# Tuning a minibinder against a bacterial Clp protease subunit

The target is a bacterial ATP-dependent Clp protease ATP-binding subunit.

Target sequence: MDLGPHRPGTWHQRPGGPQETRPENRTGEGRNVRLPRTIQDMRTIKMLLTAAETEAQQSGDNLPGPEHLLLAAFDLPDGTARRAFERAGTDPAGFRAAVDEAHQQAMHDIGVHVASAGLPLPAAAPAGGIYRLTAPGQEVFQAAVQLAKAGRRSPLRGAHVVAAVADQERGTVARALKTLGVDRGALSAAAGEVLTGR

Starting binder sequence: MSEEEEMKEELKEAIEEYAEIEDKYDNGEISYDEYKEAFNELKDKVYEAADKFKDDDIEELADILKWGEFYFELN

Folding the sequences together gives this model.
Amino acid sequence: MDLGPHRPGTWHQRPGGPQETRPENRTGEGRNVRLPRTIQDMRTIKMLLTAAETEAQQSGDNLPGPEHLLLAAFDLPDGTARRAFERAGTDPAGFRAAVDEAHQQAMHDIGVHVASAGLPLPAAAPAGGIYRLTAPGQEVFQAAVQLAKAGRRSPLRGAHVVAAVADQERGTVARALKTLGVDRGALSAAAGEVLTGR
Amino acid sequence: MSEEEEMKEELKEAIEEYAEIEDKYDNGEISYDEYKEAFNELKDKVYEAADKFKDDDIEELADILKWGEFYFELN
Repeated sequence: MDLGPHRPGTWHQRPGGPQETRPENRTGEGRNVRLPRTIQDMRTIKMLLTAAETEAQQSGDNLPGPEHLLLAAFDLPDGTARRAFERAGTDPAGFRAAVDEAHQQAMHDIGVHVASAGLPLPAAAPAGGIYRLTAPGQEVFQAAVQLAKAGRRSPLRGAHVVAAVADQERGTVARALKTLGVDRGALSAAAGEVLTGR
Repeated sequence: MSEEEEMKEELKEAIEEYAEIEDKYDNGEISYDEYKEAFNELKDKVYEAADKFKDDDIEELADILKWGEFYFELN
């Protein structure tokens, strides 16, 4: 008789050698399939970039930038972006208000040039969620992924995005943080503390 | 065992093999290009299965794996 499918959530805890059953050639009786770290990170990337696209659309922007990536990171299920901000003495609502203020000022100062510089092409809505970012957004995203890869012991988390944006000296996030009186070095340190497993 | 059930077992084995290749990359035993190629092979198997079978779990996995471009192209 086949052992058939394993019951969900059931583990065979057998110290010792492999358990051999009729047609199964795999060892490790009772183990759960371990999900590769890259597949876990791809799920996080999907959630991050789709939420960042939504943030950009709500603010009337064509492409997500660093501010949209960070706003999206606050909603990631790992919660580390929110904890990093709380540790640095601020919160996501205060940051969102500061971003809105920075956007209003930038539109006032440069709105005409955006229209002439960024000719909209008939870009298809990304089929399957492949997104483009502004150049600064791409830099933040790349830096966040590289921070997670450098650790290799931790998955990509929202606090990696926080650390990456804290490194930017200019742009909407830097201006919003200045408005809030948040030191970028303190924010980077807070992100690092959250990532190391407190 | 049905053809779909056999494919799901095959995908499970491929995922486990890929997890082992990932460990080798983390240990410095293989190059980044070899790691990326192993991912692409897994992706191709999952996409072929998603084209052939209308299974929610296989289709969700295929959808997740398309985001690997954002992961592996960043080096």

Every structure here is a computed model, and every effect on binding is predicted from those models, not measured.

## Helix 1 and the edge of the interface

Scoring the first mutant, E13L, suggests essentially unchanged binding to the target. Binder E13, on helix 1, makes no consistent contact with the target, and neither does the leucine. The binder settles a little differently and its N27 picks up a hydrogen bond to target R153, to no clear benefit. A hydrophobic side chain generally helps when it has something to bury against, and this one seems to lack a partner. The starting design remains the parent, the sequence on which further changes are made.

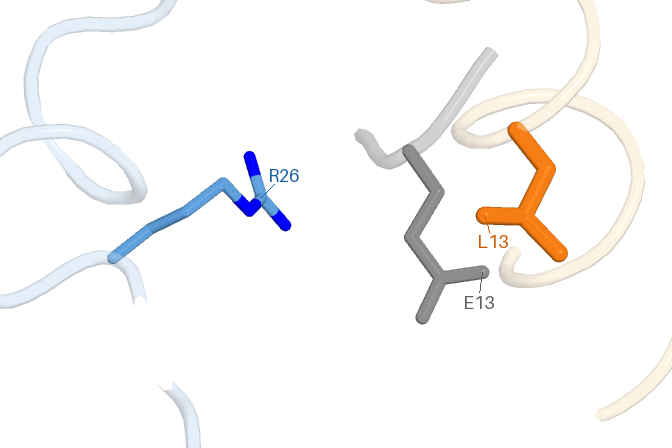
E13L near target R26, with the old side chain in gray, the new one in orange and the target residue in blue. Only one of the repeated predictions is pictured each time, with dashes for its possible hydrogen bonds; the text follows the consensus of the predictions, so the two can differ.

In the computational screen, E16M is predicted to leave binding about where it is. Binder E16 rests against target V33, a contact that methionine does not keep. As the pose adjusts, binder Y71 gains a hydrogen bond to target D41, while binder W67 and F70 come away from target Y131 and L49, respectively. Either these contacts matter little or the gains and losses cancel. The change is not kept.

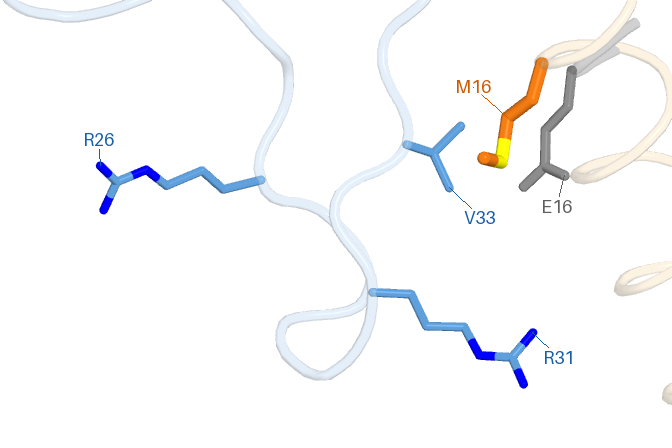
E16M alongside target R26, R31 and V33.

## The patch around target T38 and M42

For F39Q, the predicted effect on binding is strongly unfavorable. Binder F39, on helix 2, lies against target M42, whereas glutamine only grazes target T38. The neighbors rearrange too: binder Y35 leaves target T38, binder W67 leaves target M42, and binder L65 trades target I39 for M42. Methionine's flexible, nonpolar side chain sits well against aromatic rings, so my reading is that a polar amide disrupts a shared hydrophobic cluster. The parent keeps F39.

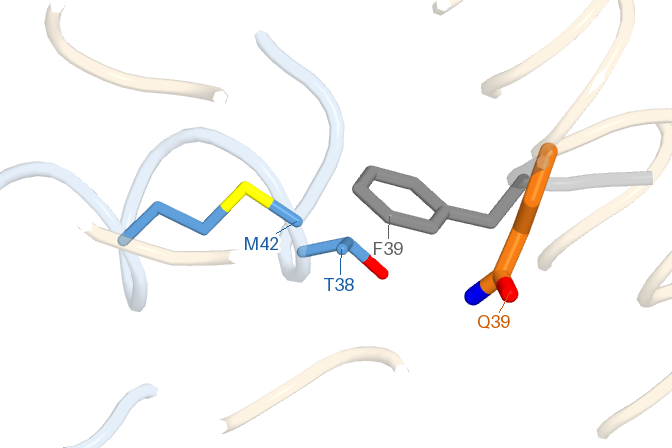
F39Q with target T38 and M42.

The way I read the prediction, Y71S is a large loss for binding. Binder Y71, on helix 3, reaches target T38, D41, I45, V145 and K149, and also makes a backbone hydrogen bond with that lysine. Serine manages only glancing contact with target I45 and K149, and binder Y35 and W67 again lose target T38 and M42. Both side chains carry a hydroxyl, so the likely problem is the missing ring, which supplies the reach and surface to bridge two helical stretches of the target. Y71 stays.

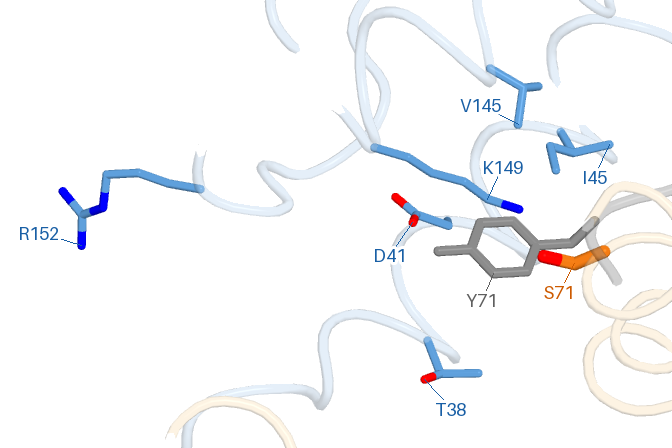
Y71S among target T38, D41, I45, V145, K149 and R152.

The modelled grip of the E13D+Y71E+L74Y mutant loosens sharply. In the parent, E13 has no stable target contact, Y71 fills the site just described, and L74, in the C-terminal loop, covers target F141, Q142 and V145. The mutant cannot be placed reliably on the target, so its new contacts are unknown. A glutamate among nonpolar groups and close to target D41 is a reasonable suspect, but with three changes at once I cannot assign the blame. None is carried forward.

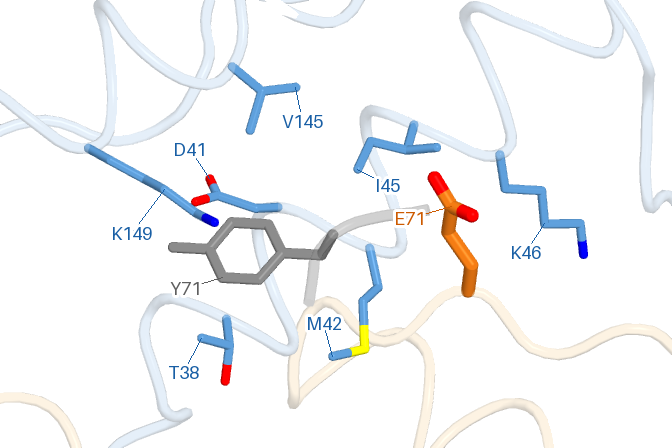
Y71E, with the mutant laid onto the parent's pose, among target T38, D41, M42, I45, K46, V145 and K149.

Scoring G68V suggests much poorer binding. Binder G68, on helix 3, only brushes target M42, while valine presses against both T38 and M42 of the target. Meanwhile, binder Y35, F39 and F70 lose their respective contacts with target T38, M42 and I45. Glycine probably leaves room for the target to approach, and a branched side chain acts as a wedge. A residue can gain contacts of its own while the interface as a whole suffers. The parent keeps its glycine.

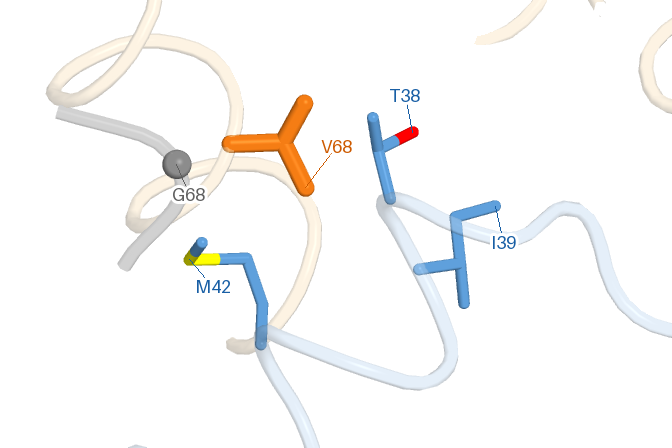
G68V beside target T38, I39 and M42.

The screen predicts that I15V+F39T+F70A greatly weakens binding. Valine at binder position 15 retains isoleucine's contact with target P36, but threonine at 39 no longer reaches target M42. Binder F70 spans target I45, L49, I130, Y131 and F141, of which alanine keeps only I130. Binder Y71 picks up target F141, yet binder Y35, L65 and W67 lose target T38, I39 and M42, respectively.

All three changes remove nonpolar bulk. The losses among the neighbors echo F39Q, which makes position 39 a plausible contributor, though this mutant does not isolate it. The set is dropped.

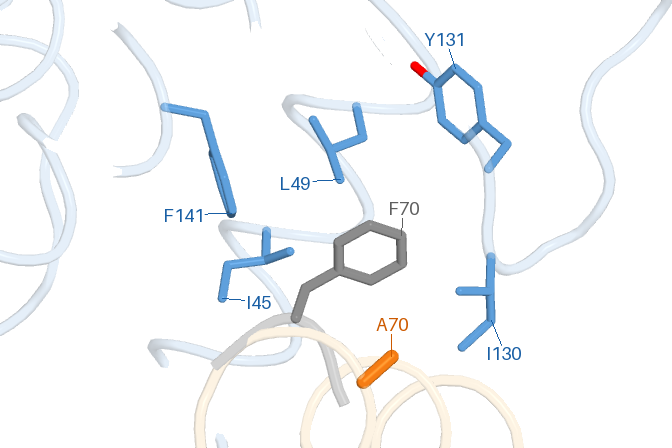
F70A with target I45, L49, I130, Y131 and F141.

The computed effect of I64K on binding is heavily unfavorable. Binder I64, on helix 3, nestles against target M42 and R43. With lysine there, no trustworthy bound arrangement emerges, so I can argue only from the old contacts. Isoleucine suits methionine and the hydrocarbon stem of arginine, whereas lysine would bring a positive charge to a partly nonpolar site that already has one. I64 stays.

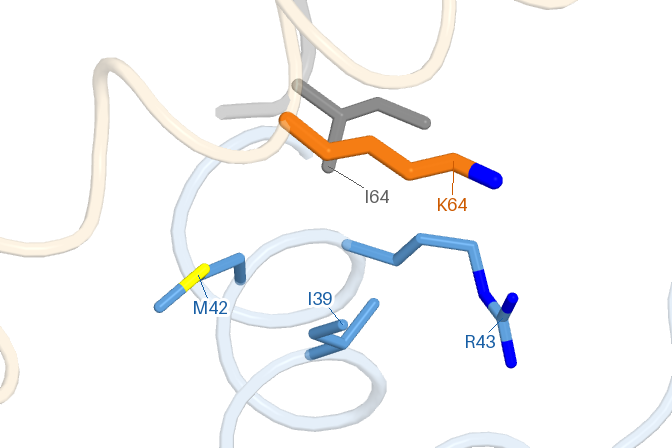
I64K next to target I39, M42 and R43.

As I see it, A19I+K66R+Y71Q is a major predicted loss for binding. In the parent, A19 lightly touches target R34 and P36, K66 has no regular partner on the target, and Y71 bridges the target's T38 and V145 regions. The mutant's placement is too uncertain to interpret. Losing the tyrosine ring would fit the other results at position 71, but isoleucine at 19 could also crowd the target, and the effects cannot be separated. The starting design is still the parent.

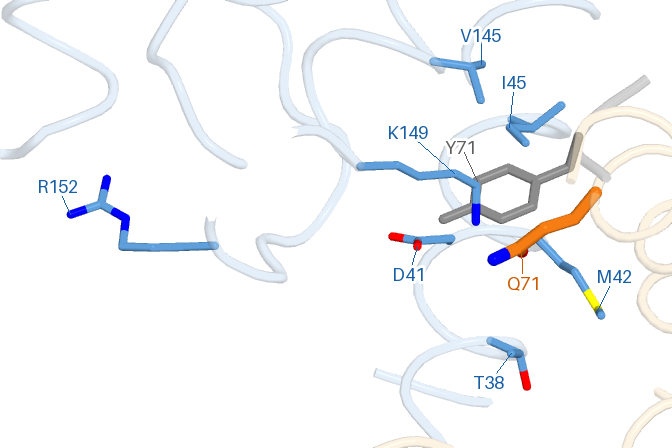
Y71Q among target T38, D41, M42, I45, V145, K149 and R152.

## Helix 2 and the binder's C-terminal end

The predicted grip of the Y35F mutant on the target tightens. Binder position 35, on helix 2, sits against target T38 with either ring, and the only chemical difference is the missing hydroxyl. The pose moves, adding a backbone hydrogen bond between binder Y25 and target R152 and a hydrogen bond between binder Y71 and target R37.

Phenylalanine may preserve the packing while avoiding the cost of taking a hydroxyl out of water, or the benefit may come from the adjusted pose. Y35F is kept, and this mutant becomes the parent.

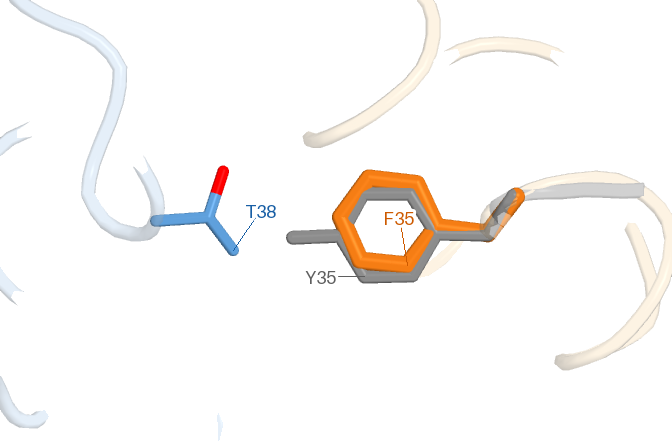
Y35F beside target T38, with the old binder laid onto the new pose.

Scoring N75Q on this parent suggests about the same binding. The binder's terminal asparagine hydrogen bonds to target Q146, while the longer glutamine merely skims target V145 and K149. Binder Y71 gains a hydrogen bond to target D41 and contact with target M42, and binder W67 loses target T50. A hydrogen bond at a flexible chain end competes with water and may be worth little. The parent retains N75.

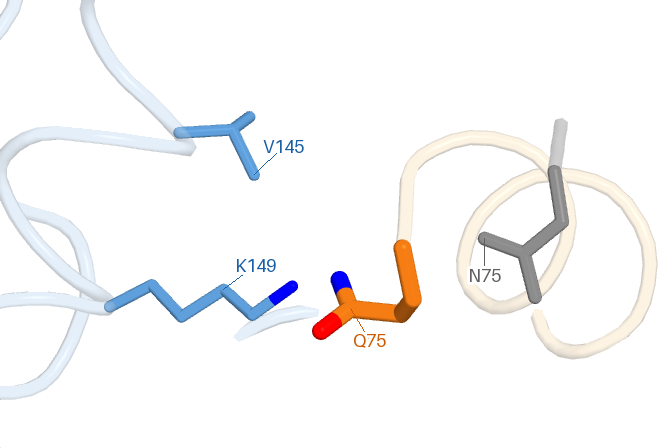
N75Q near target V145 and K149, with the old binder laid onto the new pose.

In the screen, K45R is predicted to make no real difference to binding. Neither lysine nor arginine at this helix 2 position engages the target consistently, and the charge is conserved. Elsewhere, binder D26 and Y71 gain hydrogen bonds to target R153 and D41, binder W67 trades target T50 for I130, and binder F70 slips off target I45 and L49. Some reshuffling around F70 is apparently tolerated. The change is not adopted.

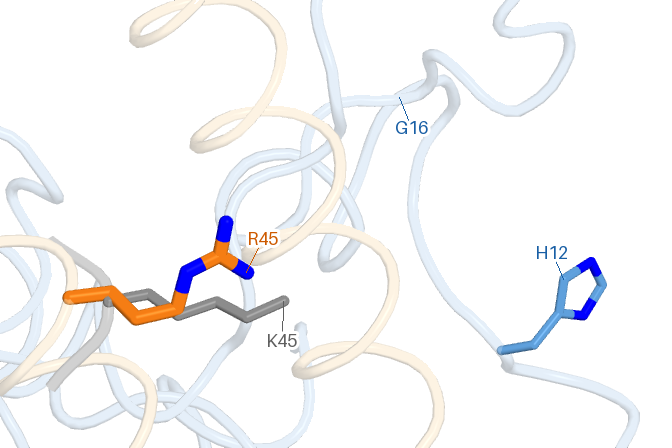
K45R with target H12 and G16.

W67Q comes out as strongly unfavorable for predicted binding. Binder W67, on helix 3, spreads across target M42, I45, K46, L49, T50 and Y131, of which glutamine holds only K46 and Y131. The binder repositions and gains contacts, including a salt bridge from its E60 to target R43, but binder Y18, Y25 and Y32 lose their hydrogen bonds to target T38, R152 and K149. In this parent, the broad indole ring appears both to cover nonpolar surface and to steady the pose. W67 stays.

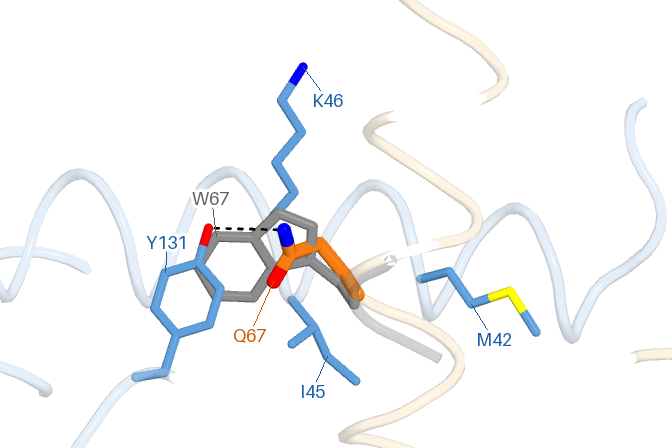
W67Q with target M42, I45, K46 and Y131, the old binder laid onto the new pose.

## Binder glutamates outside the contact patch

My reading of the model is that E48L is a non-event for binding. This helix 2 position has no lasting target contact as glutamate or as leucine. In the shifted pose, binder Y25 and Y32 lose their hydrogen bonds to target R152 and K149, and binder L74 leaves target F141. The same hydrogen bonds disappear with W67Q, so their loss alone probably does not explain that result. The parent is unchanged.

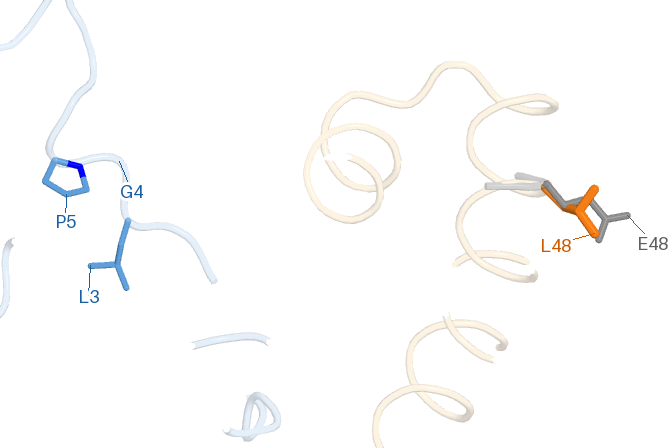
E48L near target L3, G4 and P5.

The computed grip of the E37T mutant neither tightens nor loosens appreciably. Binder position 37, also on helix 2, makes no persistent contact before or after, although the pose moves. Removing a charge that has no partner seems to offer the interface nothing, and the change is left behind.

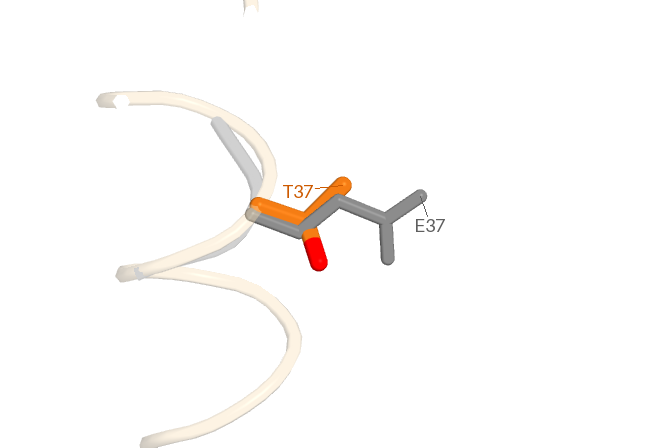
E37T, with the old binder laid onto the new pose and no target residue close enough to draw.

Scoring E9Y suggests binding much like the parent's. Tyrosine offers a large surface, but at this helix 1 position it finds no stable partner on the target, just as glutamate finds none. The backbone hydrogen bond between binder Y25 and target R152 drops out again without evident cost. E9 stays.

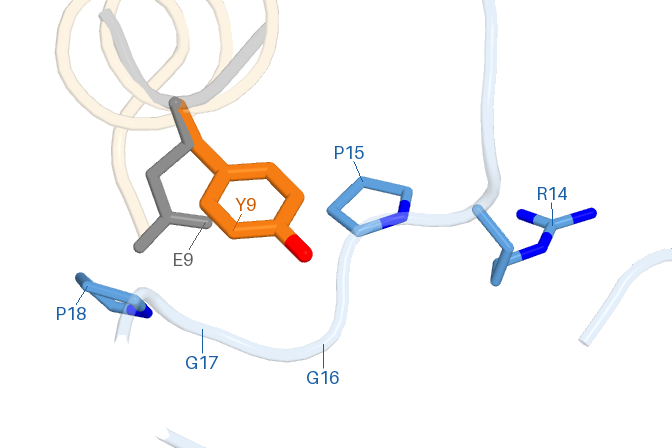
E9Y near target R14, P15, G16, G17 and P18, with the old binder laid onto the new pose.

## Helix 3 and the adjoining loop

The screen predicts that D63E+F70L+L74V strengthens binding. Binder D63 forms a salt bridge with target K46, which the longer glutamate hardly touches. Binder F70 contacts target I45, L49, Y131 and F141 in this parent, and leucine keeps only F141. At binder position 74, leucine lies on target F141 and Q142, whereas valine meets target Q142, V145 and Q146 and makes a backbone hydrogen bond with target K149. Binder D26 also gains a salt bridge to target R153, while binder Y25 loses its bond to target R152.

The thinner contacts at 63 and 70 do not explain an improvement. Perhaps the smaller, still hydrophobic side chains let the binder's tail seat better along the target helix carrying V145, but no single change can take the credit. All three join Y35F in the new parent.

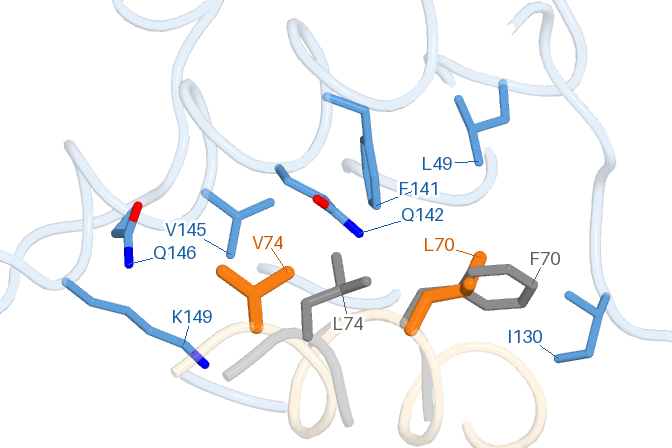
F70L and L74V with target L49, I130, F141, Q142, V145, Q146 and K149.

Made on this parent, W67Q has a roughly null predicted effect on binding. Tryptophan again covers target M42, I45, K46, L49, T50 and Y131, and this time glutamine keeps M42, I45 and K46. The pose shifts, but without the earlier losses elsewhere. Holding on to target M42 and I45 may soften the change, or the reseated tail may make the binder less dependent on the indole. Either way, the cost of a change depends on the sequence around it. With no gain predicted, W67 is retained.

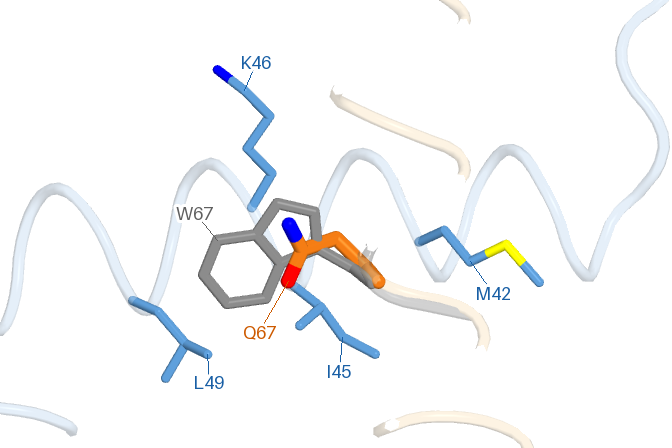
W67Q with target M42, I45, K46 and L49, the old binder laid onto the new pose.

## The interface as a whole

The best design is Y35F+D63E+F70L+L74V. It is predicted to bind far better than the starting design, and its interface is modelled with confidence.

Final binder sequence: MSEEEEMKEELKEAIEEYAEIEDKYDNGEISYDEFKEAFNELKDKVYEAADKFKDDDIEELAEILKWGELYFEVN

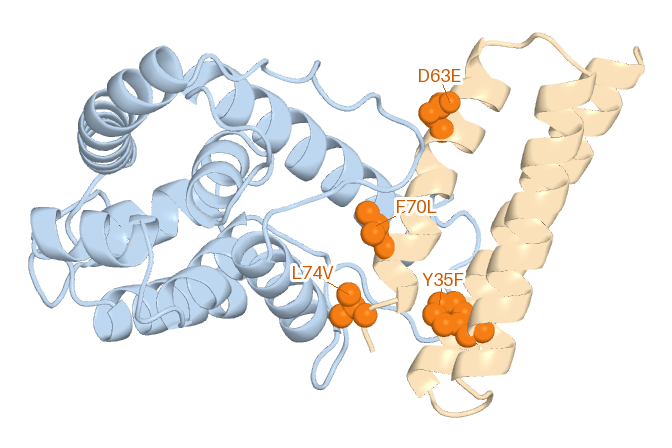
The whole final complex, with the target in pale blue, the binder in pale orange and the side chains that differ from the start as orange spheres.

The predictions favor a close hydrophobic fit around target M42, with binder F39 and I64 against it and glycine at 68 leaving room. They also favor the large ring of binder Y71 between target T38, I45 and V145, and phenylalanine over tyrosine at binder position 35. Binder W67 gives broad coverage, though glutamine does about as well in the final background. Toward the tail, the modestly sized hydrophobic residues L70 and V74 are favored as a package with E63.

In the final model, binder I15 and A19 rest on target P36, binder L65 on target I39, and binder F72 on target M42. Binder Y18 and E22 hydrogen bond to target T38, while the acidic E22 and D26 engage target R37 and R153. These pairings make chemical sense, but no mutant tests them individually.

The predictions argue against a polar side chain at binder position 39, a positive charge at 64, added bulk at 68 and loss of the ring at 71. They show little to gain from the changes tried at 9, 13, 16, 37, 45, 48 and 75, which lie at the edge of the interface or outside it.